# Mutating a minibinder against a blue copper protein

An aspartate in a loop gave this site its most distinctive feature, a negative charge close to the greasy side chains of an isoleucine and a tyrosine. It belonged to the target, a blue (type 1) copper domain-containing protein from Sulfobacillus. All structures and binding effects described here were computed, not measured.

Target sequence: MDQHLQSATSTHFTHFAMTPPPDASVDSQENRIIFHNQHVQMDVAALSREFSDVMFHIGGLDDPRIIIPLGSDVTVNFQNQDTANPHGWRLIADKPPFQNPQSAAHKPLAFVGSEVGVTNPQESGQAHFTANQAGIYTYICPVSEDGGIGLYGIFEVSPSH

Starting 63-residue minibinder: SDEELFERAAGIFEATADKPLKVQELTLEKLIEKIRSDKGSPETLAYLEEKKREVEAKMRAAQ

Predicted starting complex, target first:
Amino acid sequence: MDQHLQSATSTHFTHFAMTPPPDASVDSQENRIIFHNQHVQMDVAALSREFSDVMFHIGGLDDPRIIIPLGSDVTVNFQNQDTANPHGWRLIADKPPFQNPQSAAHKPLAFVGSEVGVTNPQESGQAHFTANQAGIYTYICPVSEDGGIGLYGIFEVSPSH
Amino acid sequence: SDEELFERAAGIFEATADKPLKVQELTLEKLIEKIRSDKGSPETLAYLEEKKREVEAKMRAAQ
């Protein structure tokens, strides 16, 4: 009986992006994650949900508002946990509400390197960037054939932390 | 069709019933944007906007 193979194949995706990121406060009532130092490590999963399109899952929350200190060095670890469609993660200089969320996904990056390219099902990617301009931004999936409510959330770079 | 758009939107919102009110509000905001983009019926928008007002009222009462 090959129990080792079964254990290895089931564990990786069930825990990724489910626990609080390092040095962050997770507030499920406000759907918000606040990072408390300038070395941000953020795990992001694209995952299908019943009755809705794929949503980003971060720190156990769905499409949460992310708040980080100005000047933070950011690492995004991305996993596409969808079984069928490619997805990615882009941080753009625009913010909701959008008239058309799909067209918003192709706006310019907020920071140099603030994207994970289009990633195949069950594969991973990374982004590294420095959040050196305070403001309100959007993280969003660039794959536009998602017909539901869209994959996006608010990314806030705050000078007062 | 308008009926299909309504049923999908209502189903997505109803699936948030066990989520925090802020998540319900976020979901309704995204649904309203999507229905407007898809030129959905005024009736579907009115339903979603009424649900959003109800959620916002619950959030104010919980403060």

In the starting model, binder K30, on helix 2, formed a salt bridge with target D63, hydrogen-bonded to the backbone of Y152 and lay against I149 and Y152. Binder L31 also met target I149, while K19, in the binder's loop, paired with target D62. Each trial mutated the current lead, the best binder up to that point.

## Trial 1: I12V

I12V was predicted to be tolerated, and the current lead stayed unchanged. This helix 1 isoleucine had only grazed target F51 and S52, and valine similarly grazed F51 and I149, so losing a methyl group apparently cost little.

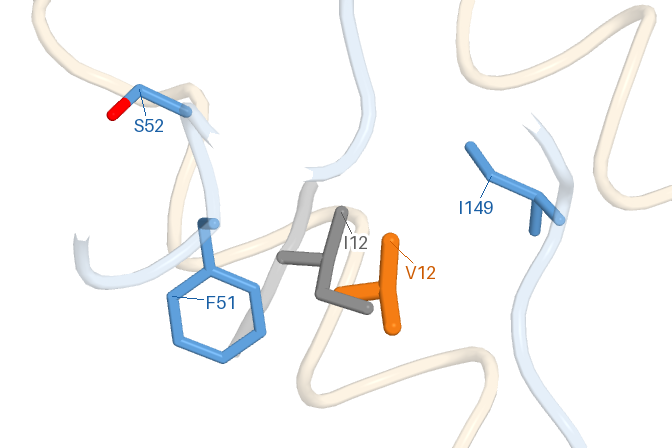
I12V, with the old side chain in gray, the new in orange, and target F51, S52 and I149 in blue. These views use one predicted model apiece and draw its polar contacts as dashes; the text follows the consensus of the predictions, so the two can differ.

## Trial 2: K19E, L26I, K30I

Together, K19E, L26I and K30I weakened predicted binding and left no reliable pose. Binder L26 had been marginal, but the lysines had paired with target D62 and D63. Neither glutamate nor isoleucine can do that, a plausible cause, although no mutation was isolated.

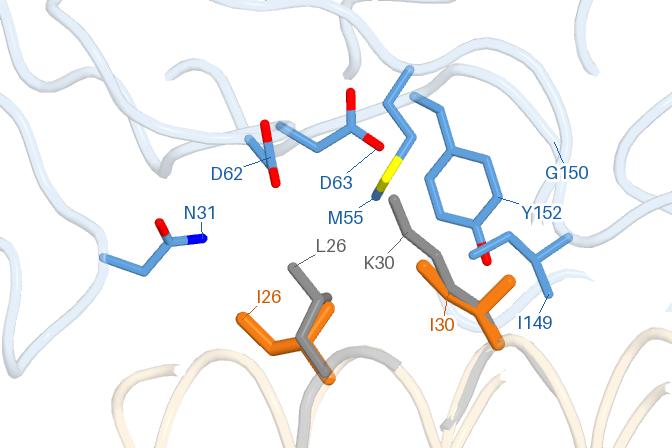
K30I and L26I overlaid on the earlier pose, near target N31, D62 and D63.

## Trial 3: I12T, K30W, S37N

The combination of I12T, K30W and S37N was predicted to be damaging, and the binder could not be placed with confidence. Binder I12 and S37 had scarcely reached the target, so suspicion fell on losing the salt bridge to target D63.

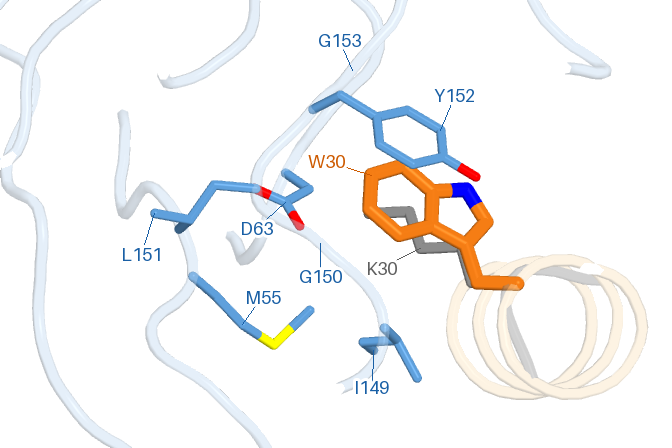
K30W overlaid on the earlier pose, near target D63, I149 and Y152.

## Trial 4: K30R

Predicted binding was weaker with K30R, and no dependable pose emerged. Arginine kept the positive charge, suggesting that shape also mattered: its broad guanidinium group may not fit where lysine reached both target D63 and the Y152 backbone.

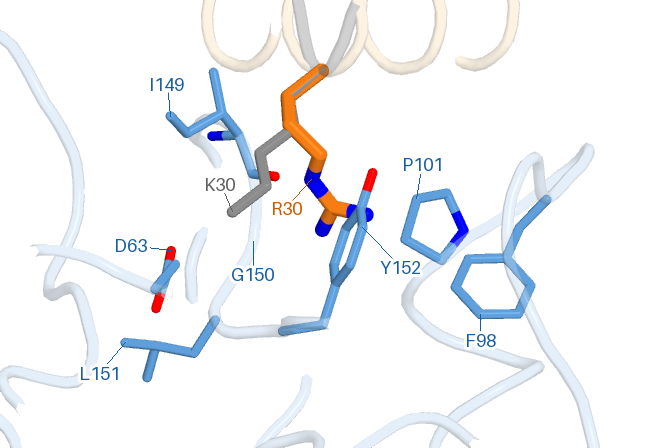
K30R on the earlier pose, with target D63, G150 and Y152.

## Trial 5: K22E, K30S, K34Y

K22E, K30S and K34Y were jointly predicted to be damaging, leaving the pose uncertain. Binder K22 had rested against target E30 and N31, and binder K34 against target G147. Glutamate might repel E30, and serine was probably too short to reach target D63, but the effects could not be separated.

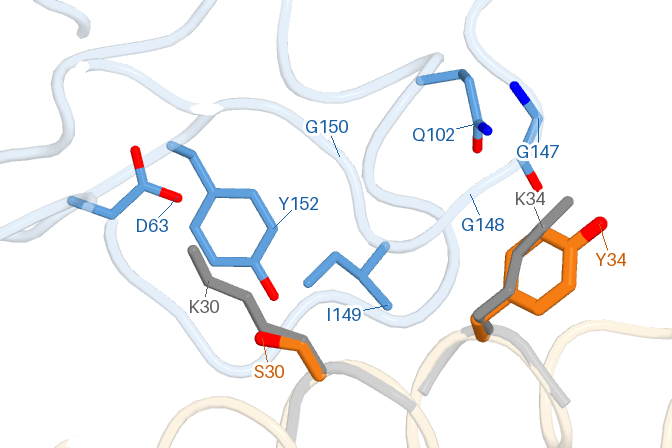
K30S and K34Y on the earlier pose, with target D63, G147 and I149.

## Trial 6: K30W

On its own, K30W weakened predicted binding and gave no trustworthy pose. A bulky, neutral indole presumably could not replace lysine's charged tip beside target D63 and Y152.

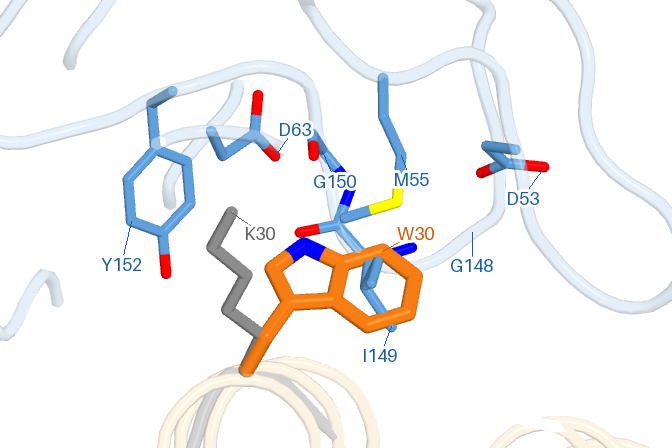
K30W superimposed on the earlier pose, beside target M55, D63 and Y152.

## Trial 7: R8H, P20L, L31F, E33L

Predicted binding was weaker after R8H, P20L, L31F and E33L, with the pose unresolved. Binder R8 and P20 had made little or no contact. E33L removed a hydrogen-bond partner for target Y152, and L31F may have crowded target I149, but any of the mutations could have contributed.

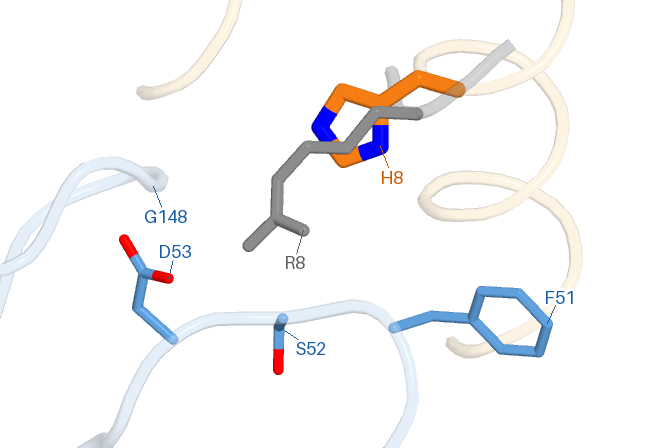
R8H on the earlier pose, near target F51, S52 and D53.

## Trial 8: P20L

P20L alone was predicted to be damaging, and no reliable placement emerged. This loop proline had only brushed target S28, so contacts did not explain the result. Its ring may instead have restrained the backbone between the binder's helices.

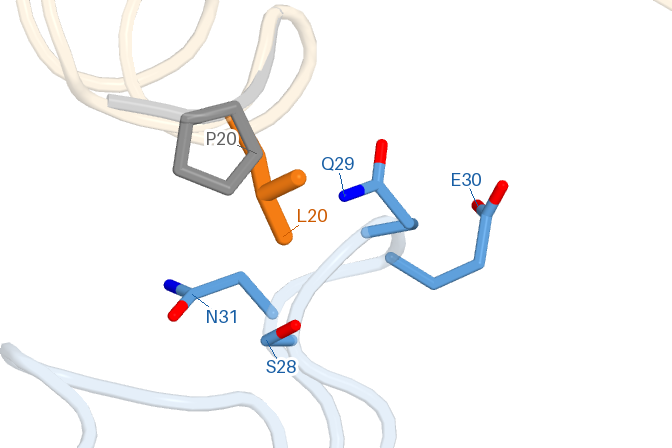
P20L overlaid on the earlier pose, beside target S28 to N31.

## Trial 9: E33D

E33D was predicted to be advantageous and entered the current lead. The shorter helix 2 side chain still lay against target P97 but lost the hydrogen bond to Y152. That bond appeared dispensable, although the contacts did not explain the gain.

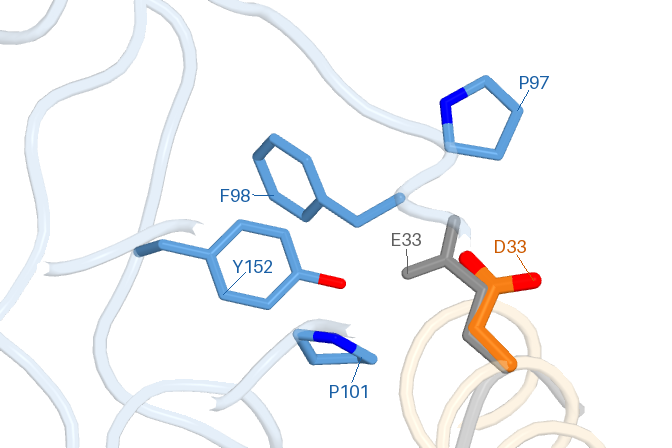
E33D beside target P97 and Y152.

## Trial 10: E7L, G11M, T27I

E7L, G11M and T27I left predicted binding essentially unchanged and were not retained. On helix 2, I27 settled against target M55, which threonine had only skimmed, while binder L7 and M11 made no lasting contact. The added hydrophobic surface brought no evident net benefit.

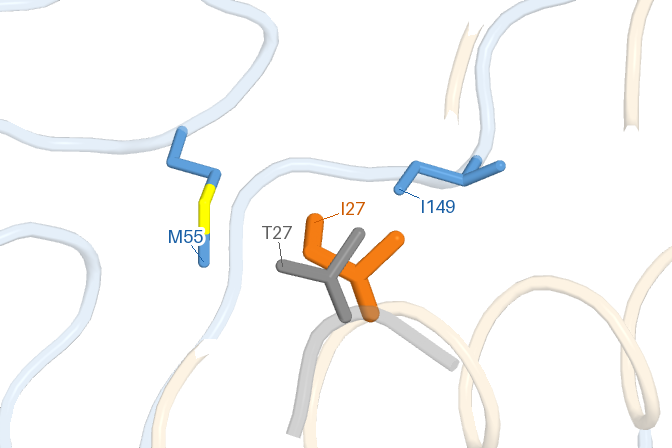
T27I beside target M55 and I149.

## Trial 11: L26E, D33W, K34Y, S37A

Predicted binding was stronger with L26E, D33W, K34Y and S37A, all on helix 2 and all carried forward. Binder E26 hydrogen-bonded to target N31, as leucine could not. W33 kept the contact with target P97, Y34 covered target G148 as well as I149, and A37 rested on target P101.

Aromatic rings and methyl groups suit the nonpolar faces of prolines and isoleucine, while a carboxylate suits an asparagine amide. The gain, however, could be credited only to the group.

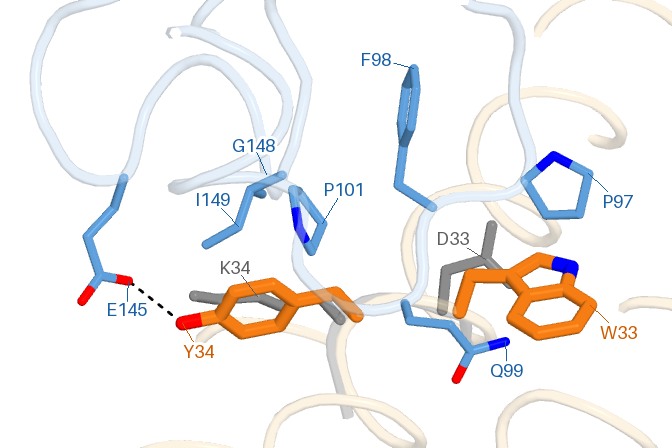
K34Y and D33W with target P97, P101, G148 and I149.

## Trial 12: R8I, Y34R, A37T

The set R8I, Y34R and A37T was predicted to be damaging. Binder R8 had come to lie against target I149, a contact isoleucine lost. R34 kept target I149 but lost G148, and T37 no longer sat against target P101. Thinner packing across this patch was a likely cause.

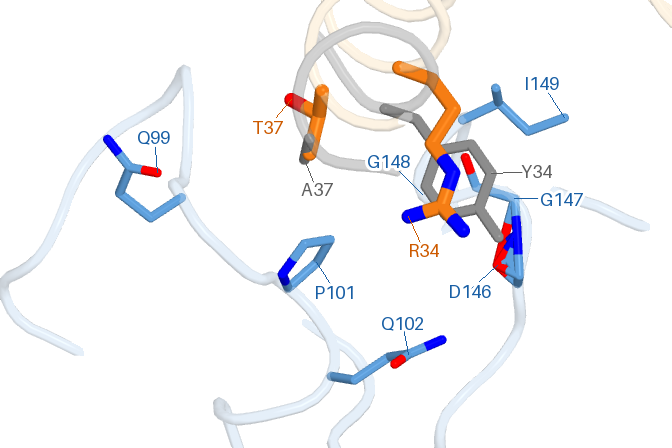
Y34R and A37T with target P101, G148 and I149.

## Trial 13: K22S, V23T, K30I

With K22S, V23T and K30I, predicted binding was weaker and the binder adopted a different pose. Positions 22 and 23 lost their contacts with target E30 and N31, while I30 met target I136 instead of D63 and Y152. The shift was consistent with lysine having helped to position the binder.

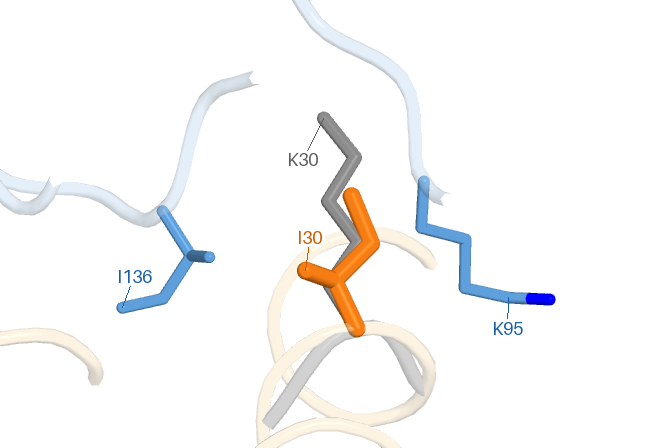
K30I with the old binder overlaid on the new pose, near target K95 and I136.

## Trial 14: A9V, K19T, V23T

A9V, K19T and V23T were predicted to be advantageous, and this variant became the current lead. V9 just reached target I149, T19 gave up the salt bridge to target D62, and T23 exchanged simple packing on target N31 for a hydrogen bond.

Threonine offers a hydroxyl in a valine-like shape, and removing K19 may have eased repulsion from target R49, which was nearby in the starting model. Neither effect was isolated, and V23T had also appeared in the unsuccessful trial 13.

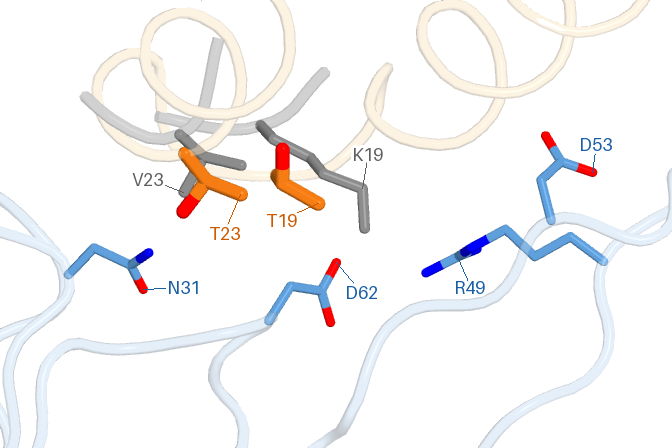
K19T and V23T with target N31, R49 and D62.

## Trial 15: E7Y, R8N, G11Y, A15Y

Predicted binding was far weaker after E7Y, R8N, G11Y and A15Y on helix 1. Although Y11 lay against target F51, Y7 found no steady partner and N8 lost target I149. Position 15 lost its packing and backbone hydrogen bond with target R49, perhaps because tyrosine prevented the close approach that alanine allowed.

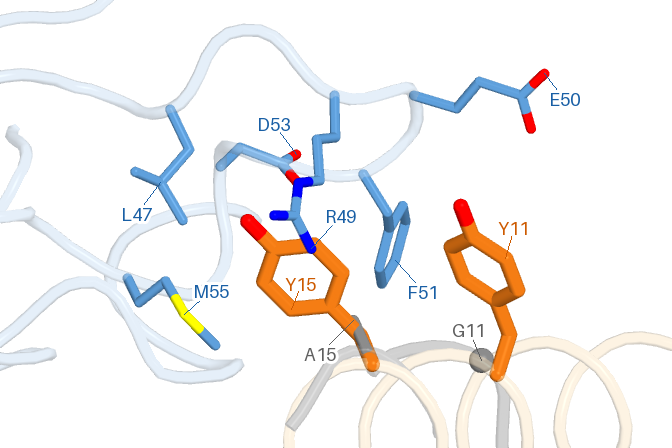
A15Y and G11Y with target R49 and F51.

## Trial 16: E7D, K30Q, W33N

E7D, K30Q and W33N were predicted to be severely damaging, with no credible pose. Binder E7 had been peripheral, but glutamine lacked the charge to pair with target D63, and asparagine offered target P97 little nonpolar surface. Since the similarly small aspartate had served at position 33, K30Q seemed the likelier cause.

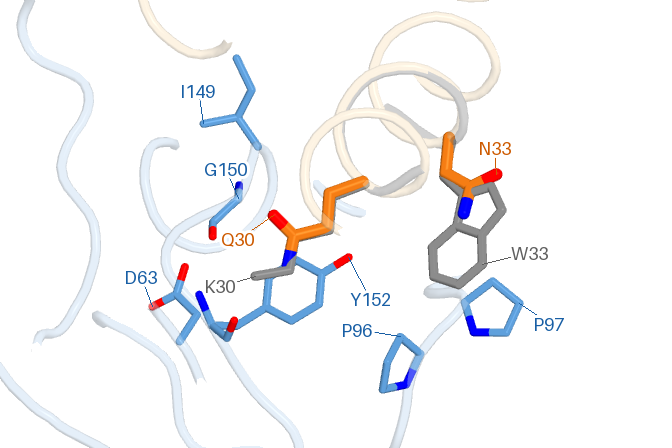
K30Q and W33N on the earlier pose, with target D63, P97 and Y152.

## Trial 17: I12F

The single mutation I12F made predicted binding much weaker and the pose unreliable. In the current lead, I12 nestled against target I149. Valine had been tolerated earlier, suggesting that phenylalanine was too large, either at the interface or between the binder's helices.

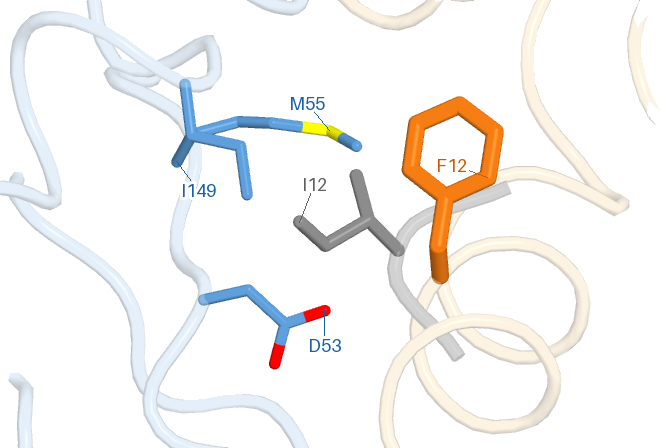
I12F on the earlier pose, near target D53, M55 and I149.

## Trial 18: E26K

E26K was predicted to be highly damaging, leaving no convincing placement. Glutamate had hydrogen-bonded to target N31, and lysine's side chain cannot accept such a bond. Its positive charge may also have been unwelcome between binder K22 and K30.

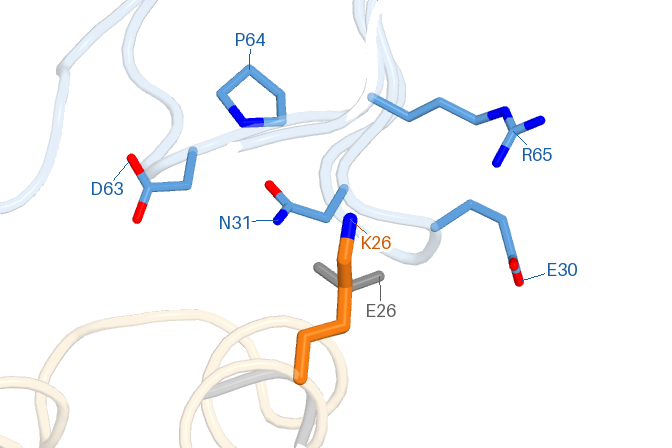
E26K on the earlier pose, near target N31, D63 and R65.

## Trial 19: E7D, R8E, K22R, Y34N

Combining E7D, R8E, K22R and Y34N gave far weaker predicted binding. R22 gained a salt bridge with target E30, and N34 a hydrogen bond to the target G148 backbone. However, D7 made no steady contact, E8 lost target I149, and N34 lost target P101. The new polar interactions apparently could not offset the lost packing or the charge reversal.

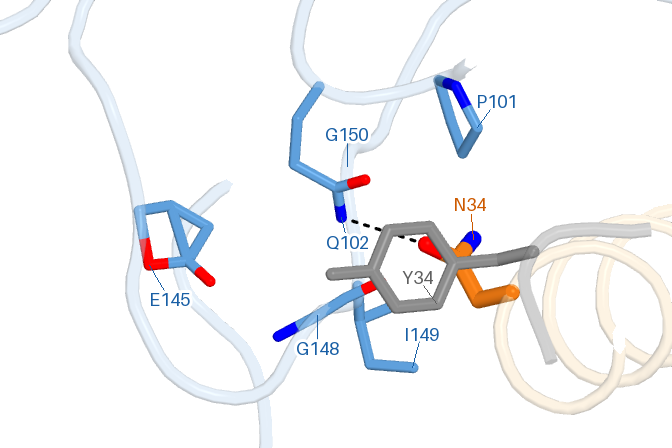
Y34N with target P101, G148 and I149.

## The final design

The best design came from trial 14, with predicted binding far stronger than at the start and a confidently modelled interface. It carried A9V, K19T, V23T, L26E, E33W, K34Y and S37A.

Final sequence: SDEELFERVAGIFEATADTPLKTQEETLEKLIWYIRADKGSPETLAYLEEKKREVEAKMRAAQ

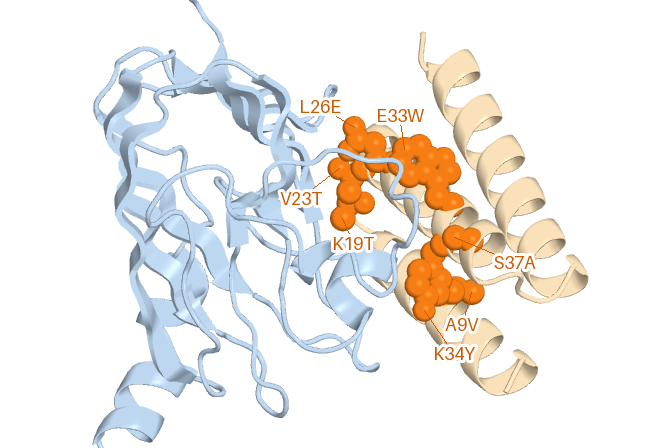
The final complex, with the target pale blue, the binder pale orange and the mutated side chains as orange spheres.

## What this target wants from a binder

The predictions favored lysine at binder position 30, linking target D63 to the backbones of G150 and Y152. Every variant replacing it fared worse, even with arginine. Target N31 was best served by hydrogen-bonding partners, E26 and T23, with stronger evidence for the glutamate.

Around these polar contacts, the favored design packed R8, I12, L31 and Y34 against target I149, and set the rings of W33 and Y34 against target P97 and P101. It kept a small residue at position 15 and proline at 20. Several of these preferences rested on grouped mutations.

The predictions argued against a bulky ring at position 12, lysine at 26, leucine at 20, and giving up packing around target I149 and P101 in exchange for extra polar bonds.